Editing a minibinder against a MaoC-like dehydratase domain

The target is the N-terminal domain of a MaoC-like dehydratase domain-containing protein from Alphaproteobacteria.

Target sequence: MFVFETFEPGKIIGSRTLVLGPDLIEKWLGLFPADRDGDTMPPGMMAAVYIRAYSDILVPRPPGNVHGQQLFTVNRMPKIGDELITDLRCEGKELKGERRWVRFGSETRRADGELMFSGLMTTLWAK

Starting binder: MAERIRMSLEFDEDEDAWFIVMEDEDGDEQRYKIDPSDLEGIVDDDDDPDDVLDRGSDEVIDSFFLNVID

Here is the predicted structure of the unmutated complex.
């Protein structure tokens, strides 16, 4: 169980690979056809790539966590077919009264190592 | 020169629906409506959106993205 005590600031928590295959892209575009961006990953899927990694890495986690602020910094959007590796790190944590704040940092790279985008998410951790 | 994009979860009272909202530094938004069927068992029609945002936003965001991208 990932609880507040578990997190160590500065430590890599885990990594997940996602192949940005055509089937996955068309599943997204079936819901959001206006998000198509040529041979480039649809913009909304940047959040999907991050959340998939977050959810796969932080298992099990308690119910009742609250996503606070999420900020992405984009160097380059991936292309359809790219193999993406997302690393998740604890950037810091703070106990403010009874509220357990955890900051998660992420970096999503192509398999060749080129950084595509990174994220910073502040989360209120339930326990 | 890297682009910054903020993601948030919002409830739209006019559409009576939840959205993932992605906003760039210029204030331009892209909005992704969450199908209510993706929220079955997580959010009831009677739930107060503010309560969902305070206690259930992780589950809403996870359910949406995990249902549309595996």
């Amino acid at each position: 169980m990932f609880v507040f005590e578990t997190f160590e600031p500065g430590k890599i928590i885990g990594s997940r690979t996602l192949v940005l295959g055509p089937d996955l892209i068309e599943k997204w575009l079936g819901l959001f056809p206006a998000d198509r961006d040529g041979d480039t990953m649809p913009p909304g899927m940047m959040a999907a790539v991050y959340i998939r990694a977050y959810s796969d890495i932080l298992v099990p986690r308690p119910p009742g966590n609250v996503h606070g602020q999420q900020l992405f910094t984009v160097n380059r959007m991936p292309k359809i077919g790219d193999e993406l590796i997302t690393d998740l790190r604890c950037e810091g944590k703070e106990l403010k009264g009874e509220r357990r704040w955890v900051r998660f940092g992420s970096e999503t790279r192509r398999a060749d190592g080129e950084l595509m985008f990174s994220g910073l998410m502040t989360t209120l951790w339930a326990k | 020169m890297a682009e910054r994009i903020r993601m948030s979860l919002e409830f739209d009272e006019d559409e009576d629906a939840w959205f993932i909202v992605m906003e760039d530094e210029d204030g331009d938004e892209q909005r992704y409506k969450i199908d209510p069927s993706d929220l079955e068992g997580i959010v009831d029609d009677d739930d107060d959106p503010d309560d969902v945002l305070d206690r259930g936003s992780d589950e809403v965001i996870d359910s949406f993205f995990l249902n549309v991208i595996d």

The starting design, a 70-residue minibinder, lays its first strand alongside a target strand, with Glu3, Ile5 and Met7 forming backbone hydrogen bonds to the target's Val74, Phe72 and Gln70. From the third strand, Tyr32 reaches the target's Trp28 and Asp35. The binder's helix sets Ile61, Phe64, Phe65 and Ile69 against a largely nonpolar surface, while its Asp58 and Asp62 pair with the target's Arg61.

All structures and effects on binding described here are a model's predictions, untested by experiment. Each step edits the template, meaning the best binder so far, and is judged against it.

1. The binder's helix receives histidine in place of Glu59, which hydrogen-bonds to the backbone of the target's Gly64, and glutamine in place of Asn67, which grazes the target's Lys27. The modelled interface holds level, and the template stays. His59 finds no steady partner, while Gln67 makes a backbone hydrogen bond to Lys27. Either both edits matter little or their effects cancel.

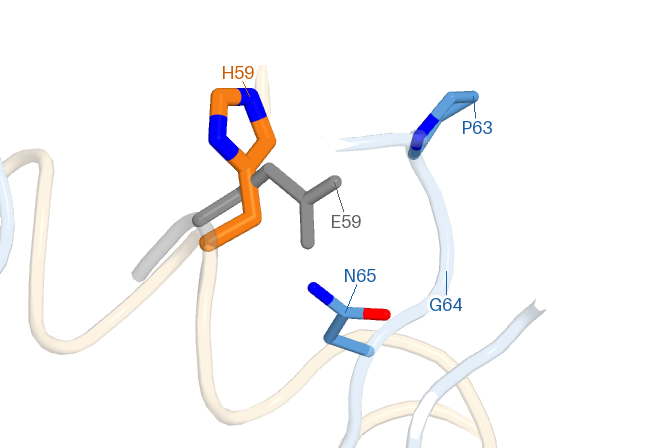
Histidine in place of Glu59 near the target's Pro63, Gly64 and Asn65, with the old side chain gray, the new one orange and target residues blue. Each close-up shows one of several predicted models, with close polar atoms joined by dashes; the text counts only contacts that most of the models share.

2. This step puts asparagine in place of Tyr32 and glutamate in place of Asn67, the neighbour of the target's Lys27. On the third strand, the tyrosine packs against the target's Trp28, Phe32, Asp35 and Gly44, hydrogen-bonding to Asp35 and the Gly44 backbone. The modelled interface deteriorates sharply, and the pair is dropped. The binder can no longer be placed reliably. Losing so well connected a ring is a plausible cause, though the two edits cannot be separated.

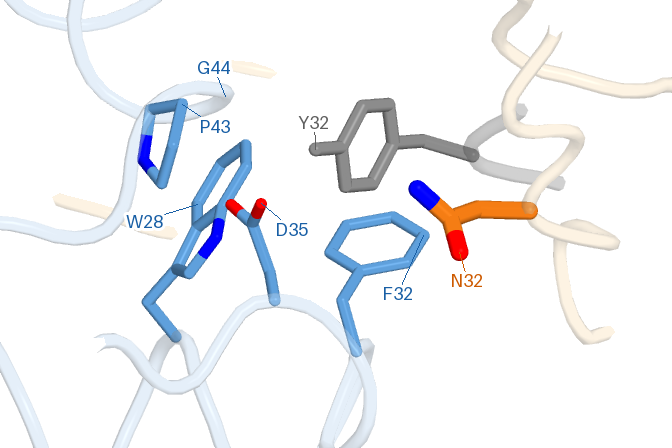
Asparagine in place of Tyr32, with the target's Trp28, Phe32, Asp35, Pro43 and Gly44.

3. The third strand takes glutamate in place of Gln30, which rests against the target's Pro43. A large deterioration of the modelled interface follows, leaving the binder's position uncertain, and Gln30 stays. Since the two side chains are almost the same shape, the trouble probably lies in adding a negative charge, or losing a hydrogen-bond donor, near the target's Asp35.

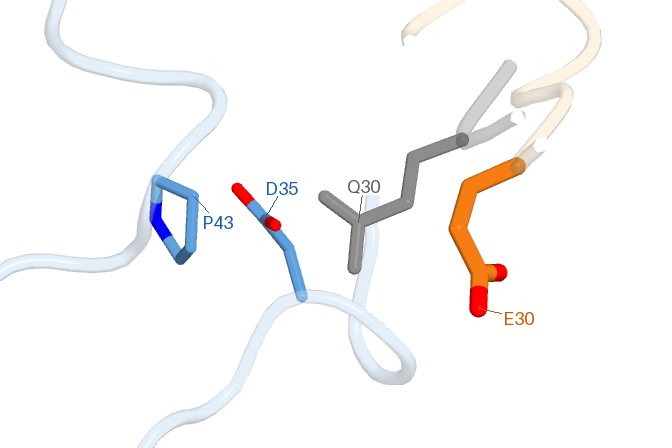
Glutamate in place of Gln30, with the target's Asp35 and Pro43.

4. The loop before the first strand receives proline in place of Ala2, which only brushes the target's Thr73, Val74 and Asn75. The modelled interface improves, and Pro2 enters the template. Its ring packs against Thr73. Because proline restricts backbone rotation, it may also steady the start of the paired strand.

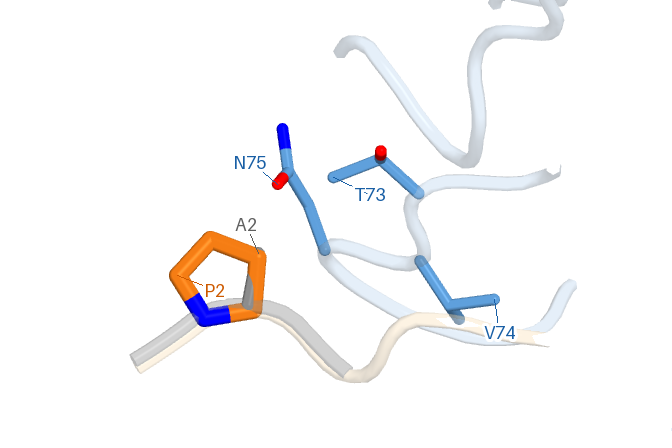
Proline in place of Ala2, with the target's Thr73, Val74 and Asn75.

5. On the first strand, the edit is tryptophan in place of Arg6, which lies against the target's Leu71. The modelled interface improves, so Trp6 is carried forward. It packs on both Gln69 and Leu71 of the target, although the binder's Ile69 loses contact with the target's Arg52. A broad, rigid ring probably covers the leucine better than a flexible, charged chain does.

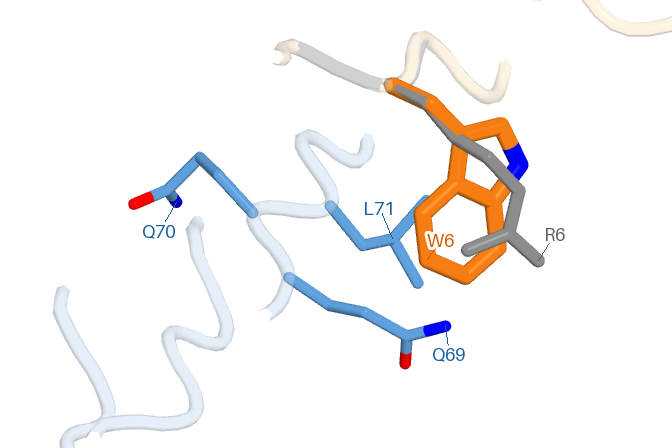
Tryptophan in place of Arg6, with the target's Gln69, Gln70 and Leu71.

6. The helix takes serine in place of Asp58 and tyrosine in place of Asn67. The aspartate hydrogen-bonds to the target's Tyr54, forms a salt bridge with Arg61 and shares a backbone bond with Asn65; the asparagine makes a backbone bond to the target's Lys27. The modelled interface deteriorates, and neither edit is kept. Ser58 retains only the Asn65 contacts, while Tyr67 preserves the Lys27 bond. This step alone cannot distinguish the cost of lost polar contacts from that of an added ring.

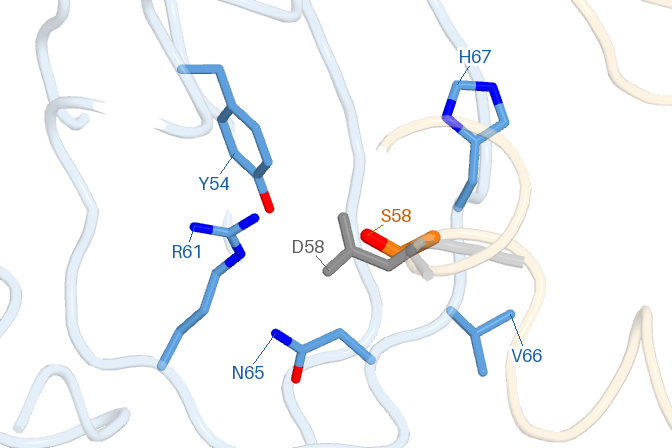
Serine in place of Asp58, with the target's Tyr54, Arg61, Asn65 and His67.

7. A charge in the helix is reversed, with glutamate in place of Arg55, which skims the target's Gly64, Asn65 and Val66. The modelled interface deteriorates severely, and the arginine remains. Glu55 just reaches Val66, and contacts shift elsewhere, with the binder's Ser57 losing its bond to the target's His67 backbone and Phe64 leaving the target's Trp28. Local contacts do not explain so large an effect, though another negative charge may unsettle an already acidic helix.

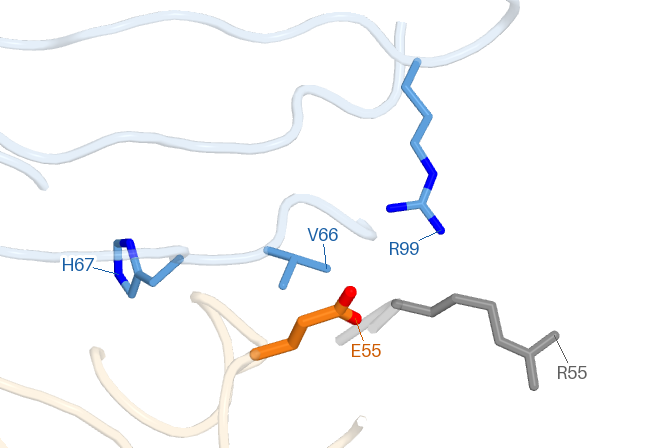
Glutamate in place of Arg55, with the old binder laid onto the new pose and the target's Val66, His67 and Arg99 drawn.

8. The first strand receives phenylalanine in place of Ile5, which packs on the target's Met46 and pairs its backbone with Phe72. Little changes in the quality of the modelled interface, and Ile5 stays. Phe5 keeps both contacts and adds the target's Val74, but the binder's Met22 leaves the target's Gly44 and Ala47. The gain and loss may offset each other.

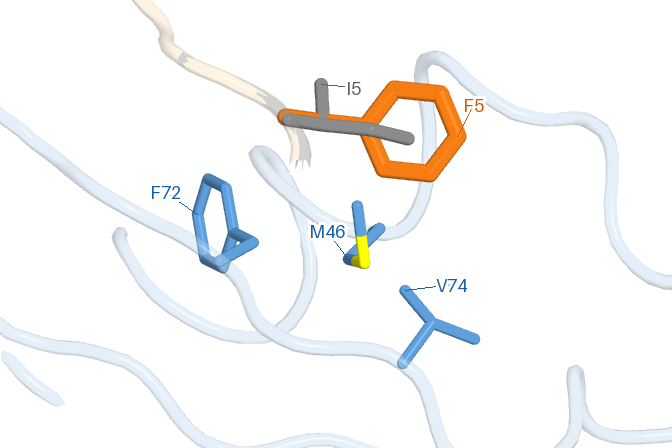
Phenylalanine in place of Ile5, with the target's Met46, Phe72 and Val74.

9. The helix takes asparagine in place of Asp54, which hardly meets the target's Val66. The modelled interface is essentially unchanged, as is the template. Asn54 makes the same glancing contact, suggesting that this charge contributes little.

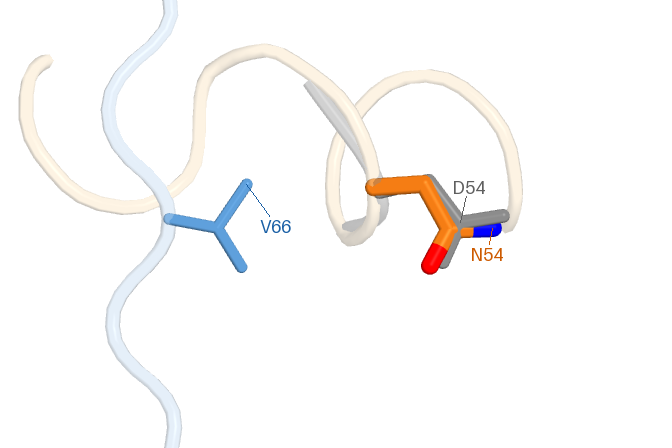
Asparagine in place of Asp54, with the target's Val66.

10. Here the edit is isoleucine in place of Tyr32, the residue that packs on the target's Trp28 and Phe32 and hydrogen-bonds to Asp35 and Gly44. The modelled interface deteriorates greatly, so the tyrosine stays. Ile32 still touches the two aromatic residues but loses Asp35 and Gly44, and the binder's Phe64 leaves Trp28. A new bond from the binder's Gln30 to Asp35 does not compensate. The site seems to need tyrosine's reach and hydroxyl, both of which asparagine also lacks.

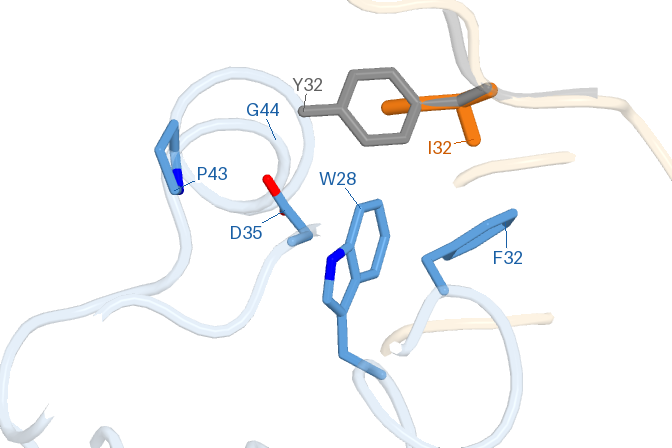
Isoleucine in place of Tyr32, with the target's Trp28, Phe32, Asp35, Pro43 and Gly44.

11. The helix receives alanine in place of Leu66, which packs against the target's Arg52 and Ser55. The modelled interface neither improves nor deteriorates appreciably, and Leu66 remains. Ala66 scarcely reaches Arg52, while small changes elsewhere include new contacts between the binder's Asp58 and the target's His67. The leucine's packing on these polar residues appears dispensable.

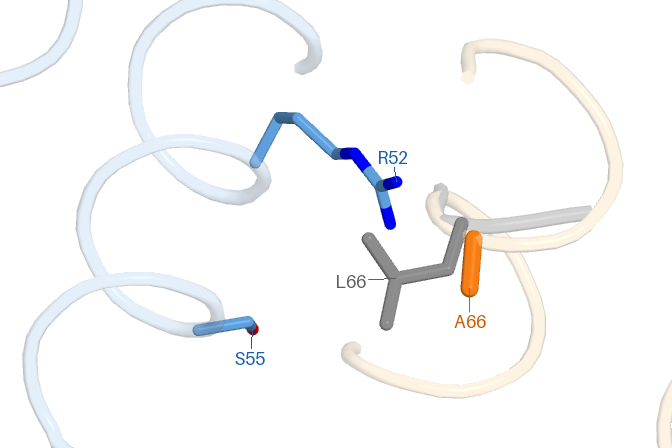
Alanine in place of Leu66, with the target's Arg52 and Ser55.

12. Two helix edits come together: glutamate in place of Asp62, which bonds to the target's Ser55 and Arg61, and alanine in place of Val68, which packs on the target's Trp28 and Leu31. The modelled interface improves, and both join the template. Glu62 keeps the hydrogen bond and salt bridge and now packs on Ser55, which the binder's Leu66 leaves. Ala68 retains only Trp28, and the binder's Asp70 gains a backbone bond to the target's Lys27. Both new residues favor helices, and the longer acid may reach its partners more easily, but neither edit can be credited separately.

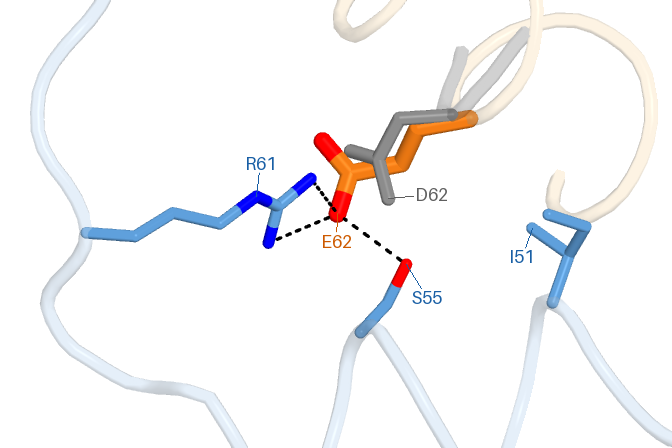
Glutamate in place of Asp62, with the target's Ile51, Ser55 and Arg61.

13. The edit is glycine in place of Asp58, which now contacts the target's Tyr54, Arg61, Asn65 and His67. The modelled interface is about as good as before, and the template keeps Asp58. Gly58 preserves only the backbone bond to Asn65, while the binder's Glu62 trades the target's Ser55 for a hydrogen bond to His67. That adjustment may cover the loss, and it casts doubt on the missing aspartate as the cause in step 6.

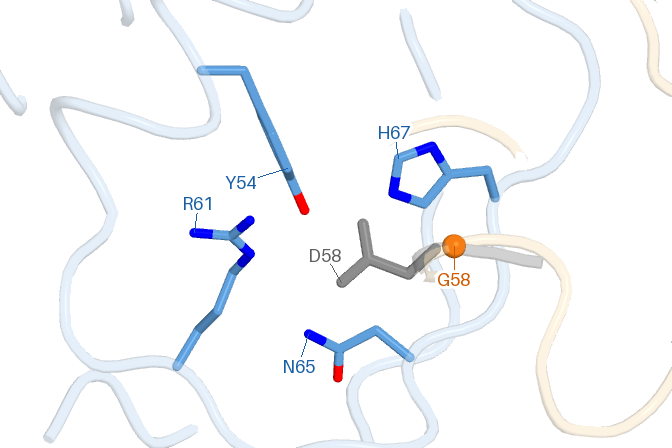
Glycine in place of Asp58, with the target's Tyr54, Arg61, Asn65 and His67.

14. This step combines alanine in place of Asp54, at the fringe of the target's Val66, with glycine in place of Asp58, the partner of the target's Tyr54, Arg61, Asn65 and His67. The modelled interface holds steady, and neither is adopted. Ala54 grazes Val66, Gly58 keeps its backbone bond, and the binder's Leu66 replaces Glu62 against the target's Ser55. Even together, the two acidic side chains seem expendable.

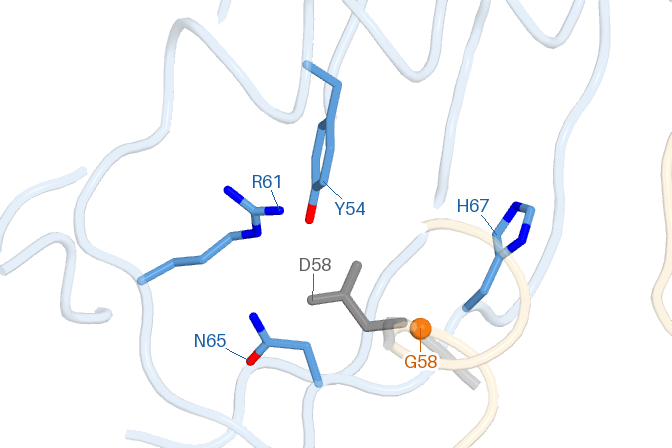
Glycine in place of Asp58, one of this step's two edits, with the target's Tyr54, Arg61, Asn65 and His67.

15. The helix takes tryptophan in place of Asn67, whose contact is a backbone hydrogen bond to the target's Lys27. The modelled interface deteriorates steeply, and Asn67 stays. Trp67 keeps that bond and adds nothing, so the contacts leave the result unexplained. With glutamine tolerated in step 1 and tyrosine part of the loss in step 6, the position may disfavor large aromatic rings.

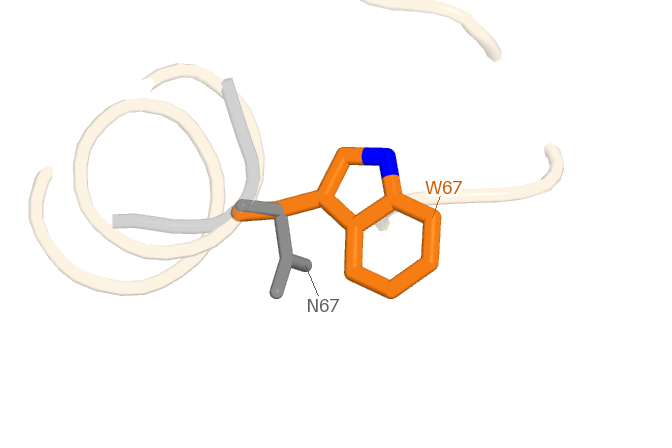
Tryptophan in place of Asn67, with no target residue close enough to be drawn.

16. Alanine in place of Asp54, which lightly touches the target's Val66, now comes alone. No real change appears in the modelled interface, and the template stands. Ala54 is just as peripheral, which agrees with the tolerance of asparagine here.

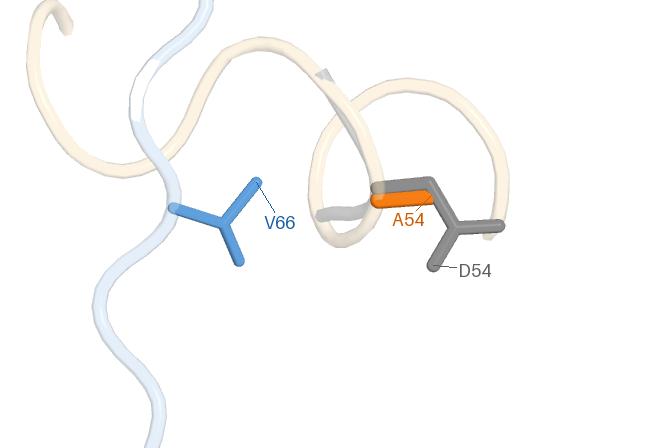
Alanine in place of Asp54, with the target's Val66.

17. The first strand receives lysine in place of Arg4, which packs on the target's Leu71. The modelled interface stays level, and Arg4 is retained. Lys4 makes the same contact, probably because either residue offers the leucine a stretch of hydrocarbon chain.

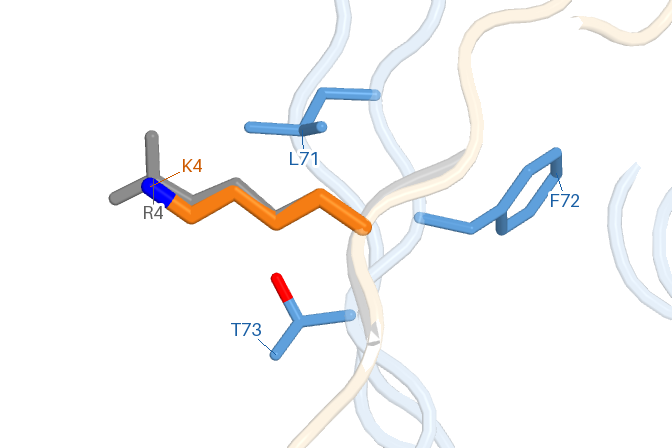
Lysine in place of Arg4, with the target's Leu71, Phe72 and Thr73.

The best design is the template from step 12, carrying Pro2, Trp6, Glu62 and Ala68. Its modelled interface is greatly improved over the start and is predicted with confidence.

Final binder: MPERIWMSLEFDEDEDAWFIVMEDEDGDEQRYKIDPSDLEGIVDDDDDPDDVLDRGSDEVIESFFLNAID

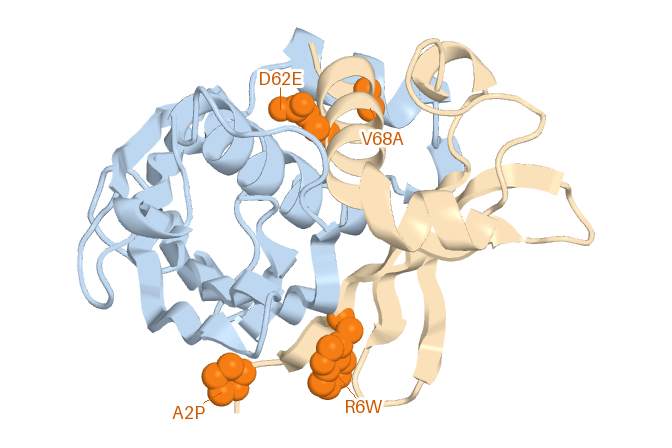
The whole final complex, with the target pale blue, the binder pale orange and the side chains that differ from the start as orange spheres.

The predictions favor a binder that pairs its first strand with the target's Gln70, Phe72 and Val74, with proline at binder position 2, a hydrophobic residue at 5 and tryptophan at 6 covering the target's Leu71. They favor tyrosine at 32, which offers a ring to the target's Trp28 and Phe32 and a hydroxyl toward Asp35. On the helix, Ile61, Phe64, Phe65 and Ile69 supply the nonpolar packing, though none is tested by an edit. Glutamate at 62, facing the target's Ser55 and Arg61, is favored in combination with alanine at 68.

Binder positions 4, 54, 58 and 66 show some latitude. The predictions argue against shortening Tyr32, placing glutamate at 30 or 55, and putting a large aromatic residue at 67.